A binder at this site has to satisfy polar groups and cover hydrophobic ones that lie side by side. The target, a DUF488 family protein from Gammaproteobacteria, offers histidines, threonines and backbone groups among aromatic and aliphatic side chains, spread across loop, strand and helix. The binder is a nanobody. All structures and binding effects described here come from computation, and none has been measured.

Target sequence: MKHKIAIKWIYAAKDEQDGTRILVDRILPHGRDLHDLGVHTWYQQASPSTALKRQLTKGQLDWKNFAHSYREELHQQPKKLLALMEVAEQGNLTLLTADREPEQSWLPLLKDLLEARIKNIATSRSSH

Starting nanobody: EVQLVESGGGLVQAGGSLRLSCVASGITGKLKHVAWYRQPPGNERDWVATIIYSLTSYADSVKGRFTVSRDNAKNTLYLQMNSLEPEDTATYYCWDLPRPIWGQGTLVTVSS

Modelled complex:
Amino acid sequence: MKHKIAIKWIYAAKDEQDGTRILVDRILPHGRDLHDLGVHTWYQQASPSTALKRQLTKGQLDWKNFAHSYREELHQQPKKLLALMEVAEQGNLTLLTADREPEQSWLPLLKDLLEARIKNIATSRSSH
Amino acid sequence: EVQLVESGGGLVQAGGSLRLSCVASGITGKLKHVAWYRQPPGNERDWVATIIYSLTSYADSVKGRFTVSRDNAKNTLYLQMNSLEPEDTATYYCWDLPRPIWGQGTLVTVSS
Repeated sequence: MKHKIAIKWIYAAKDEQDGTRILVDRILPHGRDLHDLGVHTWYQQASPSTALKRQLTKGQLDWKNFAHSYREELHQQPKKLLALMEVAEQGNLTLLTADREPEQSWLPLLKDLLEARIKNIATSRSSH
Repeated sequence: EVQLVESGGGLVQAGGSLRLSCVASGITGKLKHVAWYRQPPGNERDWVATIIYSLTSYADSVKGRFTVSRDNAKNTLYLQMNSLEPEDTATYYCWDLPRPIWGQGTLVTVSS
């Protein structure tokens, strides 16, 4: 990939290398704060379903099964990733979350899937 | 340098429709990040909608009623506002990130 995809806590310091800054949580904490936080937009469509998150927080799924189910949710609805993929193809993309521990959240799963899909497109464009 | 100018505001009755325009200069590229904000009288600015390439996103209060779009041939961005309510009364701004200042905006007044 020509550009990078990063993960940050929404209140972490901004960096010019962040590129496009998109909040991906299902719940938008404060609509007015997007401008002050330097958040380009909120895009919740790729977040885990409410049901899946609830099962994880209630201990009805362990992390391995949660991650598997989340990947399956996105495989069944691939259009949800297309807009984020376009942003990442055009420049750096930083996925933002209100989770204080972004690298221990679900965001690495989204990042890895985006990177894999972009790699697949590049491979398909070079095949013939 | 990017410059965005809003137009199309006016007085409209509740339930009506209005289309705002945002004319862009110097924006030709792949990293076009345009947002619509609104400032109700006596209140702070609220985010309304964003378009980044094909990605569109909306505040919950306007979902299903407002549509943001781009016309590349005219270098113009639009905010189509349907089913307008008195609570939509505000000065509307378009904004390209990062931008150092807000422009004049365009006033929308929705009468009951």

Numbering runs sequentially along each chain and follows no antibody scheme. In the starting model, the binder's Y37, W95 and W102 gather around target H35, and framework W47 lies against target L34 and W42. CDR2 runs along the target loop from H40 to Y43 and reaches the helix bearing A83, E86, V87 and Q90, while CDR1 meets target T20 and H40. Each trial alters the incumbent, the best design so far, and is judged against it.

## Trial 1: H33R

H33, in CDR1, hydrogen-bonds to target T20 and rests against T20 and H40. The H33R variant is predicted to leave the binder better able to bind, and becomes the incumbent. Arginine keeps the hydrogen bond but gives up the packing, while binder L55 gains contact with target L84 and V87. The benefit may come from CDR2 settling closer to that helix.

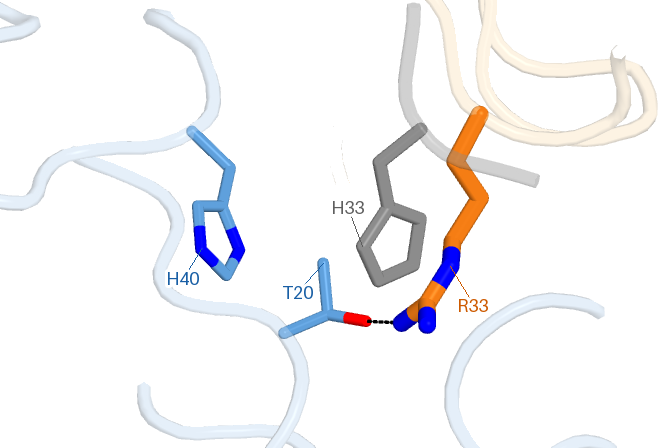
H33R beside target T20 and H40, with the old side chain gray, the new one orange and target residues blue. These views use one predicted model apiece and draw its polar contacts as dashes; the description keeps to bonds found in a majority of the models.

## Trial 2: I52V/L97A

I52 in CDR2 touches target T20, T41 and V87, and L97 in CDR3 touches target H40. Shortening both is a probable improvement, and the pair is kept. V52 sits against target H40 and T41, A97 only grazes H40, and binder R33 regains its H40 contact, although CDR2 loses some helix contacts. Less bulk may let the target loop fit better, but neither change is tested alone here.

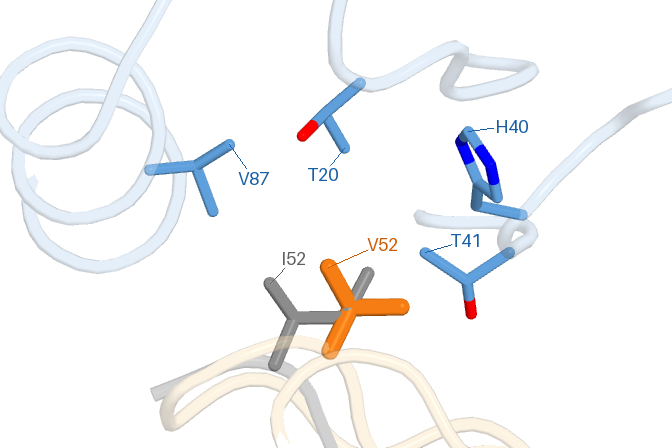
I52V with target T20, H40, T41 and V87.

## Trial 3: L55W/A97Q

L55 in CDR2 lies against target Y43 and A83, while A97 skims target H40. If you make L55W/A97Q, predicted binding falls sharply, so the incumbent stands. The variant cannot be placed reliably on the target. Tryptophan may be too large for the space leucine fills, though glutamine could also contribute.

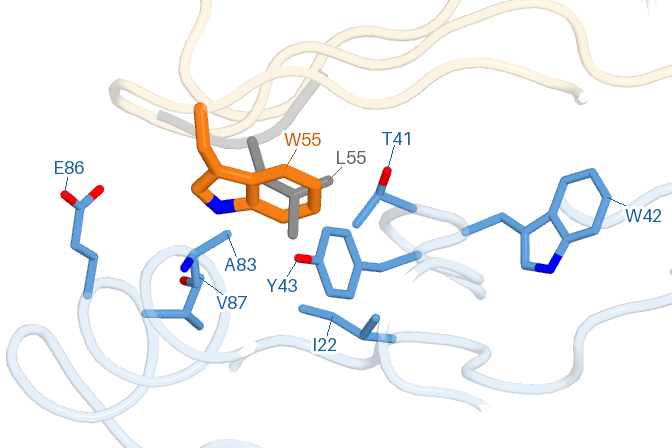
L55W among target residues including Y43, A83 and V87.

## Trial 4: S57D

The binder's S57, in CDR2, hydrogen-bonds to the backbone of target W42. What happens with S57D is that modelled binding drops steeply, and serine stays. No dependable complex emerges. A plausible reason is that a carboxylate is costly to strip of water and, unlike a hydroxyl, cannot donate a hydrogen bond to the backbone.

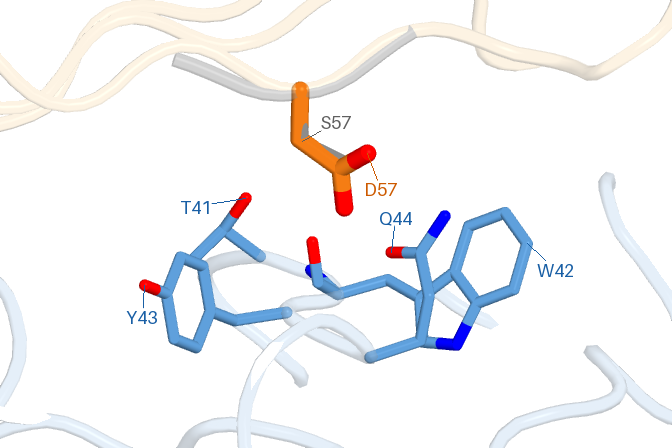
S57D laid onto the earlier design's pose, near target T41, W42, Y43 and Q44.

## Trial 5: Y53Q/L55Y

In CDR2, Y53 covers target V87 and Q90, and L55 meets target Y43 and A83. The computed binding of Y53Q/L55Y is far weaker than the incumbent's, and the pair is dropped. With no trustworthy pose, the cause is uncertain: glutamine may cover the helix poorly, tyrosine may crowd position 55, or both.

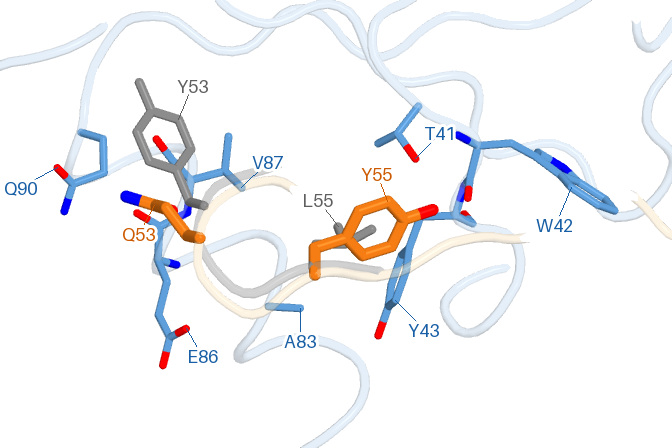
Y53Q/L55Y laid onto the earlier design's pose, near target Y43, A83, V87 and Q90.

## Trial 6: L55I/W95N

L55 contacts target Y43 and A83, and W95 in CDR3 presses against target H35. The L55I/W95N variant is expected to bind better, and takes over as incumbent. I55 keeps both contacts and adds target T41. N95 hardly reaches H35, but binder P98 now touches target G38 and the backbone of binder R99 hydrogen-bonds to H35. Isoleucine's branch near the backbone may suit this spot, although the new CDR3 contacts could also explain the gain.

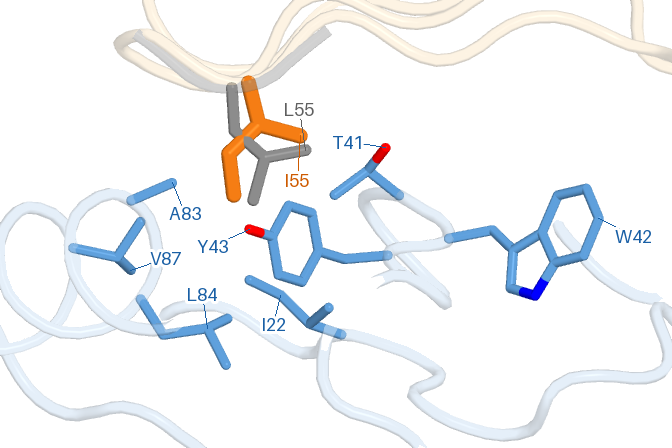
L55I among target residues including T41, Y43 and A83.

## Trial 7: R33K/S57L

R33 hydrogen-bonds to target T20 and lies against T20 and H40, while S57 bonds to the target's W42 backbone. R33K/S57L on this target is a probable severe impairment, and is not kept. The model finds no convincing pose. Leucine's side chain cannot replace serine's hydrogen bond, which makes it a suspect, but this trial alone cannot separate the changes.

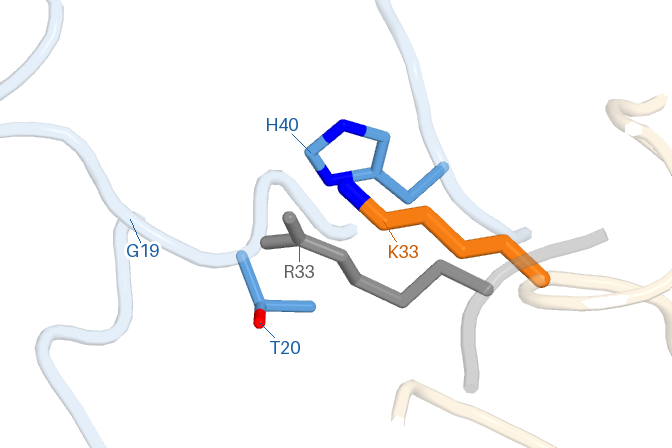
R33K with target G19, T20 and H40.

## Trial 8: K32D/N95W

K32 in CDR1 has no consistent contact with the target, and N95 just brushes target H35. If you make K32D/N95W, predicted binding goes up, and both changes carry forward. The restored tryptophan lies against H35 again, the contacts from binder P98 and R99 disappear, and D32 finds no steady partner. Covering the histidine with a broad ring is a likely benefit, though the charge reversal may matter too.

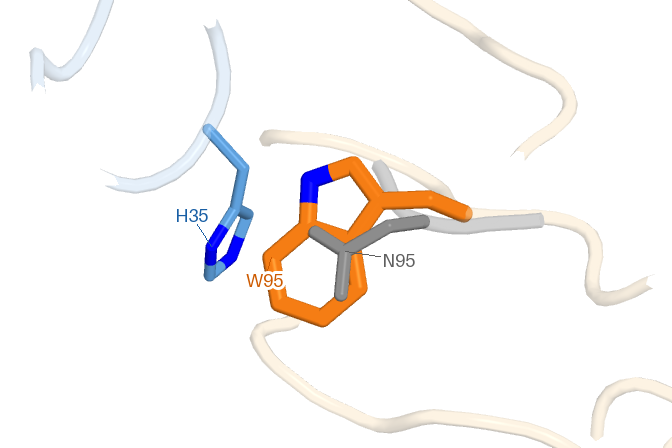
N95W beside target H35.

## Trial 9: V52L/S57T

V52 rests on target H40 and T41, and S57 bonds to the backbone of target W42. What happens with V52L/S57T is that computed binding falls a long way, leaving the incumbent in place. No reliable arrangement is found. Each change adds only one carbon, which suggests that at least one of these positions is sensitive to size or branching.

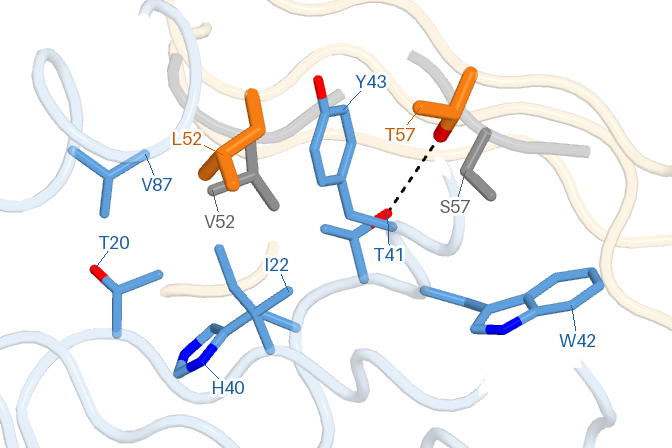
V52L/S57T among target residues including H40, T41 and W42.

## Trial 10: R33Y/T50V

R33 lies against target T20 and H40, while T50 in CDR2 both touches and hydrogen-bonds to target T41. Modelled binding for R33Y/T50V is much weaker than the incumbent's, and neither change is kept. The variant has no well-defined pose. Valine has threonine's shape without its hydroxyl, so a lost hydrogen bond is one candidate cause, and the rigid ring at 33 is another.

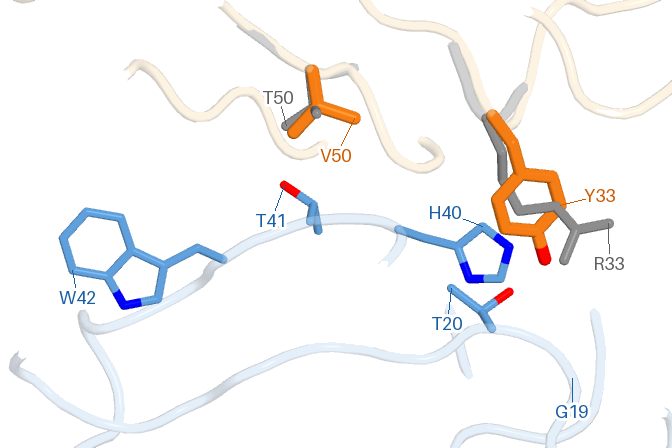
R33Y/T50V laid onto the earlier design's pose, near target T20, H40 and T41.

## Trial 11: A97P

The binder's A97 makes only glancing contact with target H40. The A97P variant is predicted to be less able to bind, so alanine stays. Proline actually makes fuller contact with H40, so the contacts do not explain the loss. Its ring restricts the backbone and removes an amide hydrogen, which might disturb CDR3.

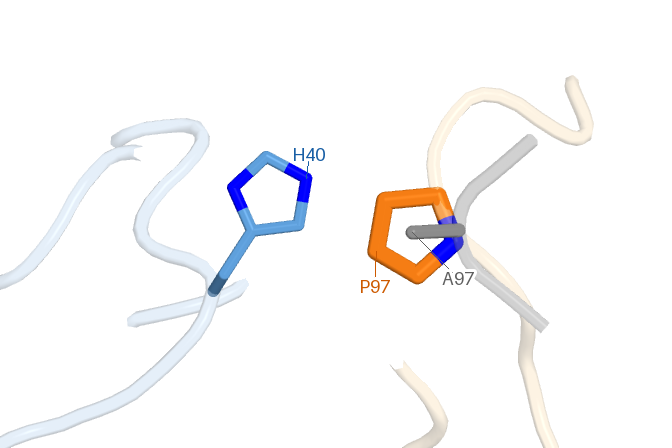
A97P beside target H40.

## Trial 12: V52I

V52 sits against target H40 and T41, and this change restores the starting residue. V52I is a probable large impairment, and valine is retained. Isoleucine touches the same two residues and binder S54 gains a backbone hydrogen bond to target E86, but binder R33 loses target H40 and binder I55 loses target T41. The extra carbon seems to push its neighbours off the loop, which supports a role for valine in trial 2.

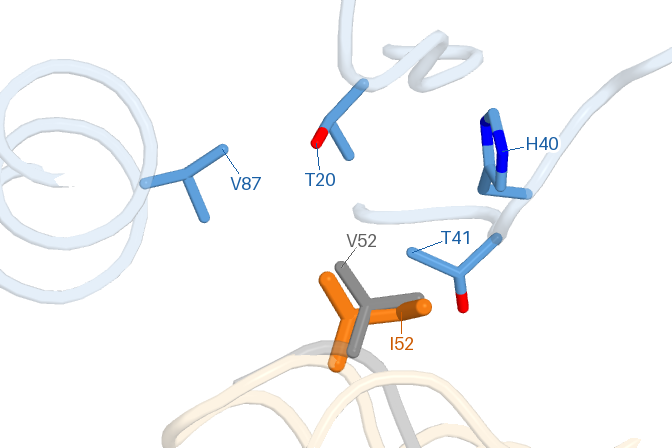
V52I with target T20, H40, T41 and V87.

## Trial 13: P100K

P100, in CDR3, makes no lasting contact with the target. If you make P100K, binding is expected to rise, and this variant becomes the incumbent. Lysine makes no lasting contact either, so the interface offers no direct explanation. Altered loop flexibility or charge is a possibility.

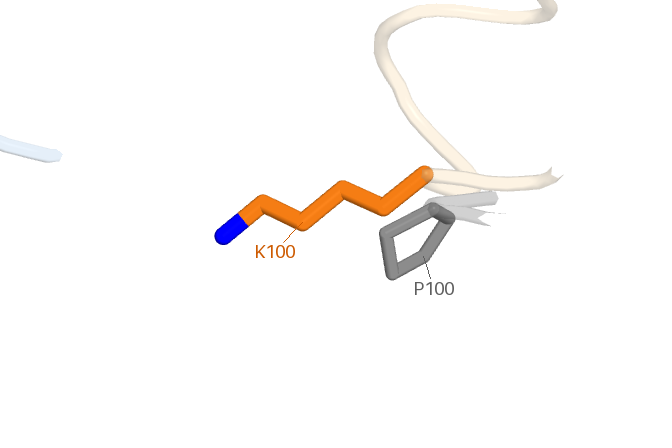
P100K, with no target residue near enough to draw.

## Trial 14: V52A/Y53D

V52 contacts target H40 and T41, and its neighbour Y53 covers target V87 and Q90. With V52A/Y53D, predicted binding goes down heavily, and the pair is discarded. The binder cannot be positioned with confidence. Both changes remove nonpolar surface, and aspartate may also be repelled by target E86, so either could be responsible.

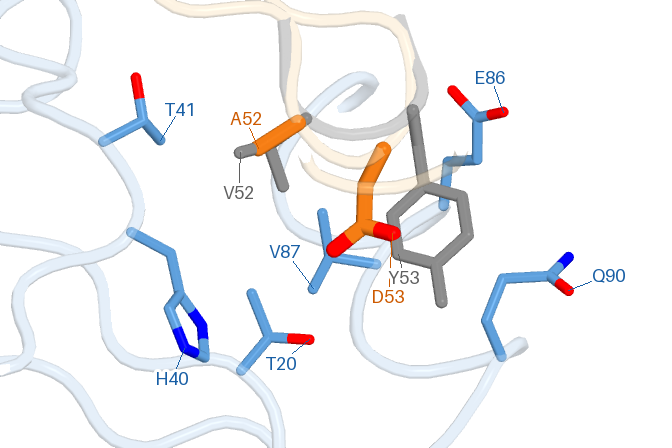
V52A/Y53D laid onto the earlier design's pose, near target H40, T41, E86, V87 and Q90.

## Trial 15: R33K

R33 hydrogen-bonds to target T20 and leans on T20 and H40. Assessed alone, R33K gives computed binding about on par with the incumbent, which stays. Lysine reproduces these contacts, suggesting that a flexible, positively charged chain is enough. This also points to S57L as the damaging change in trial 7.

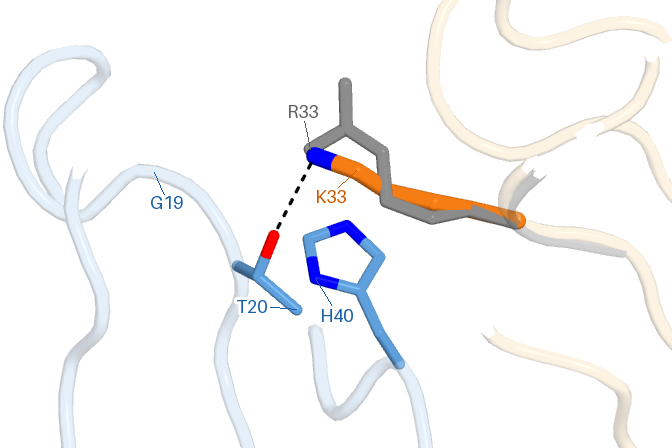
R33K near target G19, T20 and H40.

## Trial 16: R33Y/W95Y

R33 engages target T20 and H40, and W95 covers target H35. The R33Y/W95Y variant is predicted to be far less able to bind, and is set aside. Y33 keeps the packing and the T20 hydrogen bond, and Y95 still meets H35, so the contacts leave the loss unexplained. Both variants containing R33Y fare badly, but neither isolates it.

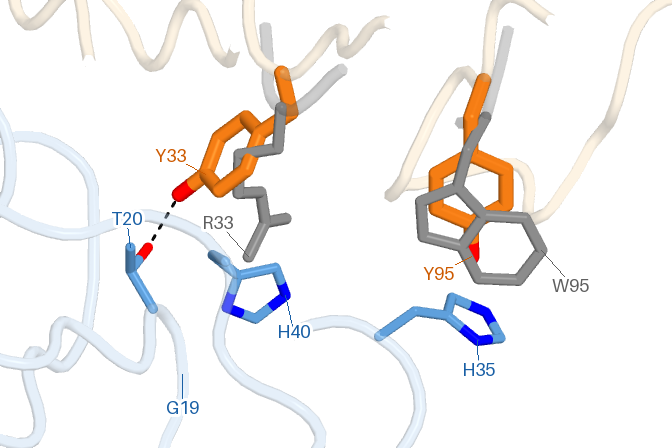
R33Y/W95Y with target G19, T20, H35 and H40.

## Trial 17: S54G

S54, in CDR2, hydrogen-bonds to E86 on the target helix. S54G is a probable major impairment, so serine remains. No credible pose is obtained. Glycine removes a hydroxyl well suited to a carboxylate and frees the backbone, which could unsettle the binder's neighbouring Y53 and I55.

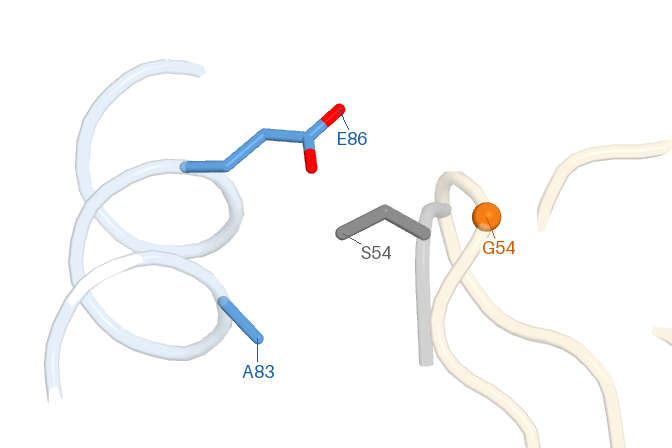
S54G laid onto the earlier design's pose, near target A83 and E86.

## Trial 18: R33K/S57Q

R33 contacts target T20 and H40, and S57 bonds to the target's W42 backbone. If you make R33K/S57Q, modelled binding roughly stays put, as does the incumbent. K33 preserves arginine's contacts. Q57 keeps the backbone bond, lies against W42 and adds a hydrogen bond to target Q44, with no net gain for the pair. Position 57 apparently accepts a longer neutral side chain that maintains the backbone bond.

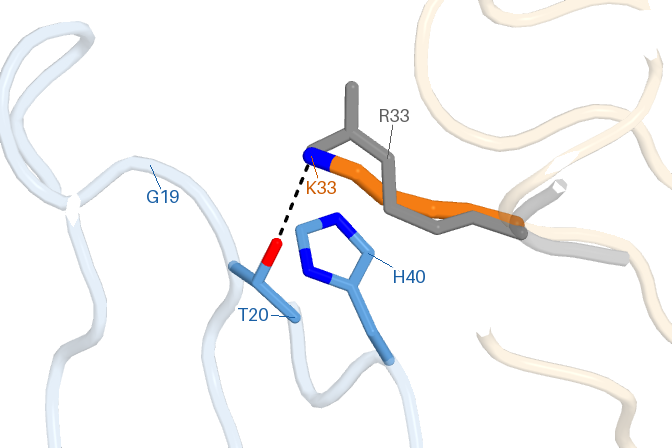
R33K alongside target G19, T20 and H40.

## Trial 19: S57L

S57, the binder's link to the backbone of target W42, now changes alone. What happens with S57L is that predicted binding drops sharply, and serine is kept. The model settles on no reliable pose. Since glutamine is tolerated, size alone is an unlikely cause, and the missing hydrogen-bonding group is the better explanation.

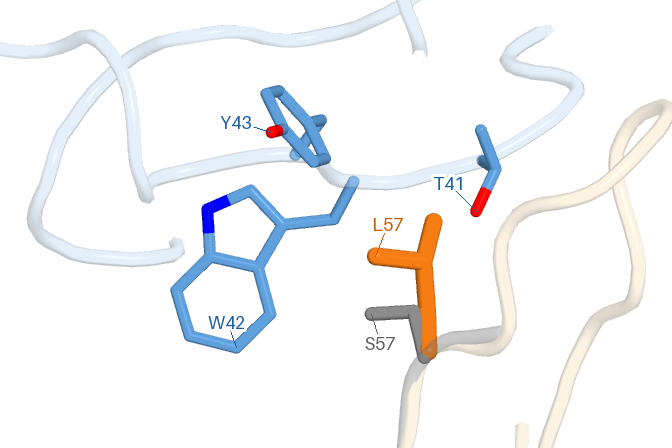
S57L laid onto the earlier design's pose, near target T41, W42 and Y43.

## What this target wants

The best design is the incumbent from trial 13. It carries K32D/H33R/I52V/L55I/L97A/P100K and is predicted to bind far better than the starting nanobody, with a confidently modelled interface.

Final sequence: EVQLVESGGGLVQAGGSLRLSCVASGITGKLDRVAWYRQPPGNERDWVATIVYSITSYADSVKGRFTVSRDNAKNTLYLQMNSLEPEDTATYYCWDAPRKIWGQGTLVTVSS

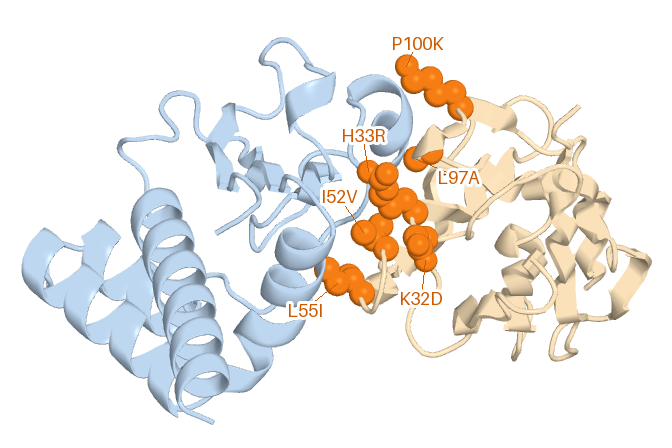
The whole final complex, with the target pale blue, the binder pale orange and side chains that differ from the start as orange spheres.

The predictions favor a closely fitted CDR2 that combines compact hydrophobic side chains with neutral hydrogen-bonding ones. Valine at 52 suits target H40 and T41, isoleucine at 55 suits target T41, Y43 and A83, and tyrosine at 53 covers target V87 and Q90. Among these, binder T50 bonds to target T41, S54 to target E86, and S57 to the target's W42 backbone, a role glutamine can also fill.

Outside CDR2, they favor arginine or lysine at 33 against target T20 and H40, and probably tryptophan at 95 on target H35. The framework aromatics Y37, W47 and W102 complete the modelled interface, though no trial varies them. Alanine is preferred to proline at 97, and lysine to proline at 100, for reasons the contacts do not reveal.

The predictions argue most clearly against isoleucine at 52, glycine at 54, and aspartate or leucine at 57. Aromatics at 33 or 55, and loss of the ring at 53 or the hydroxyl at 50, also look unfavorable, but that evidence comes only from paired changes.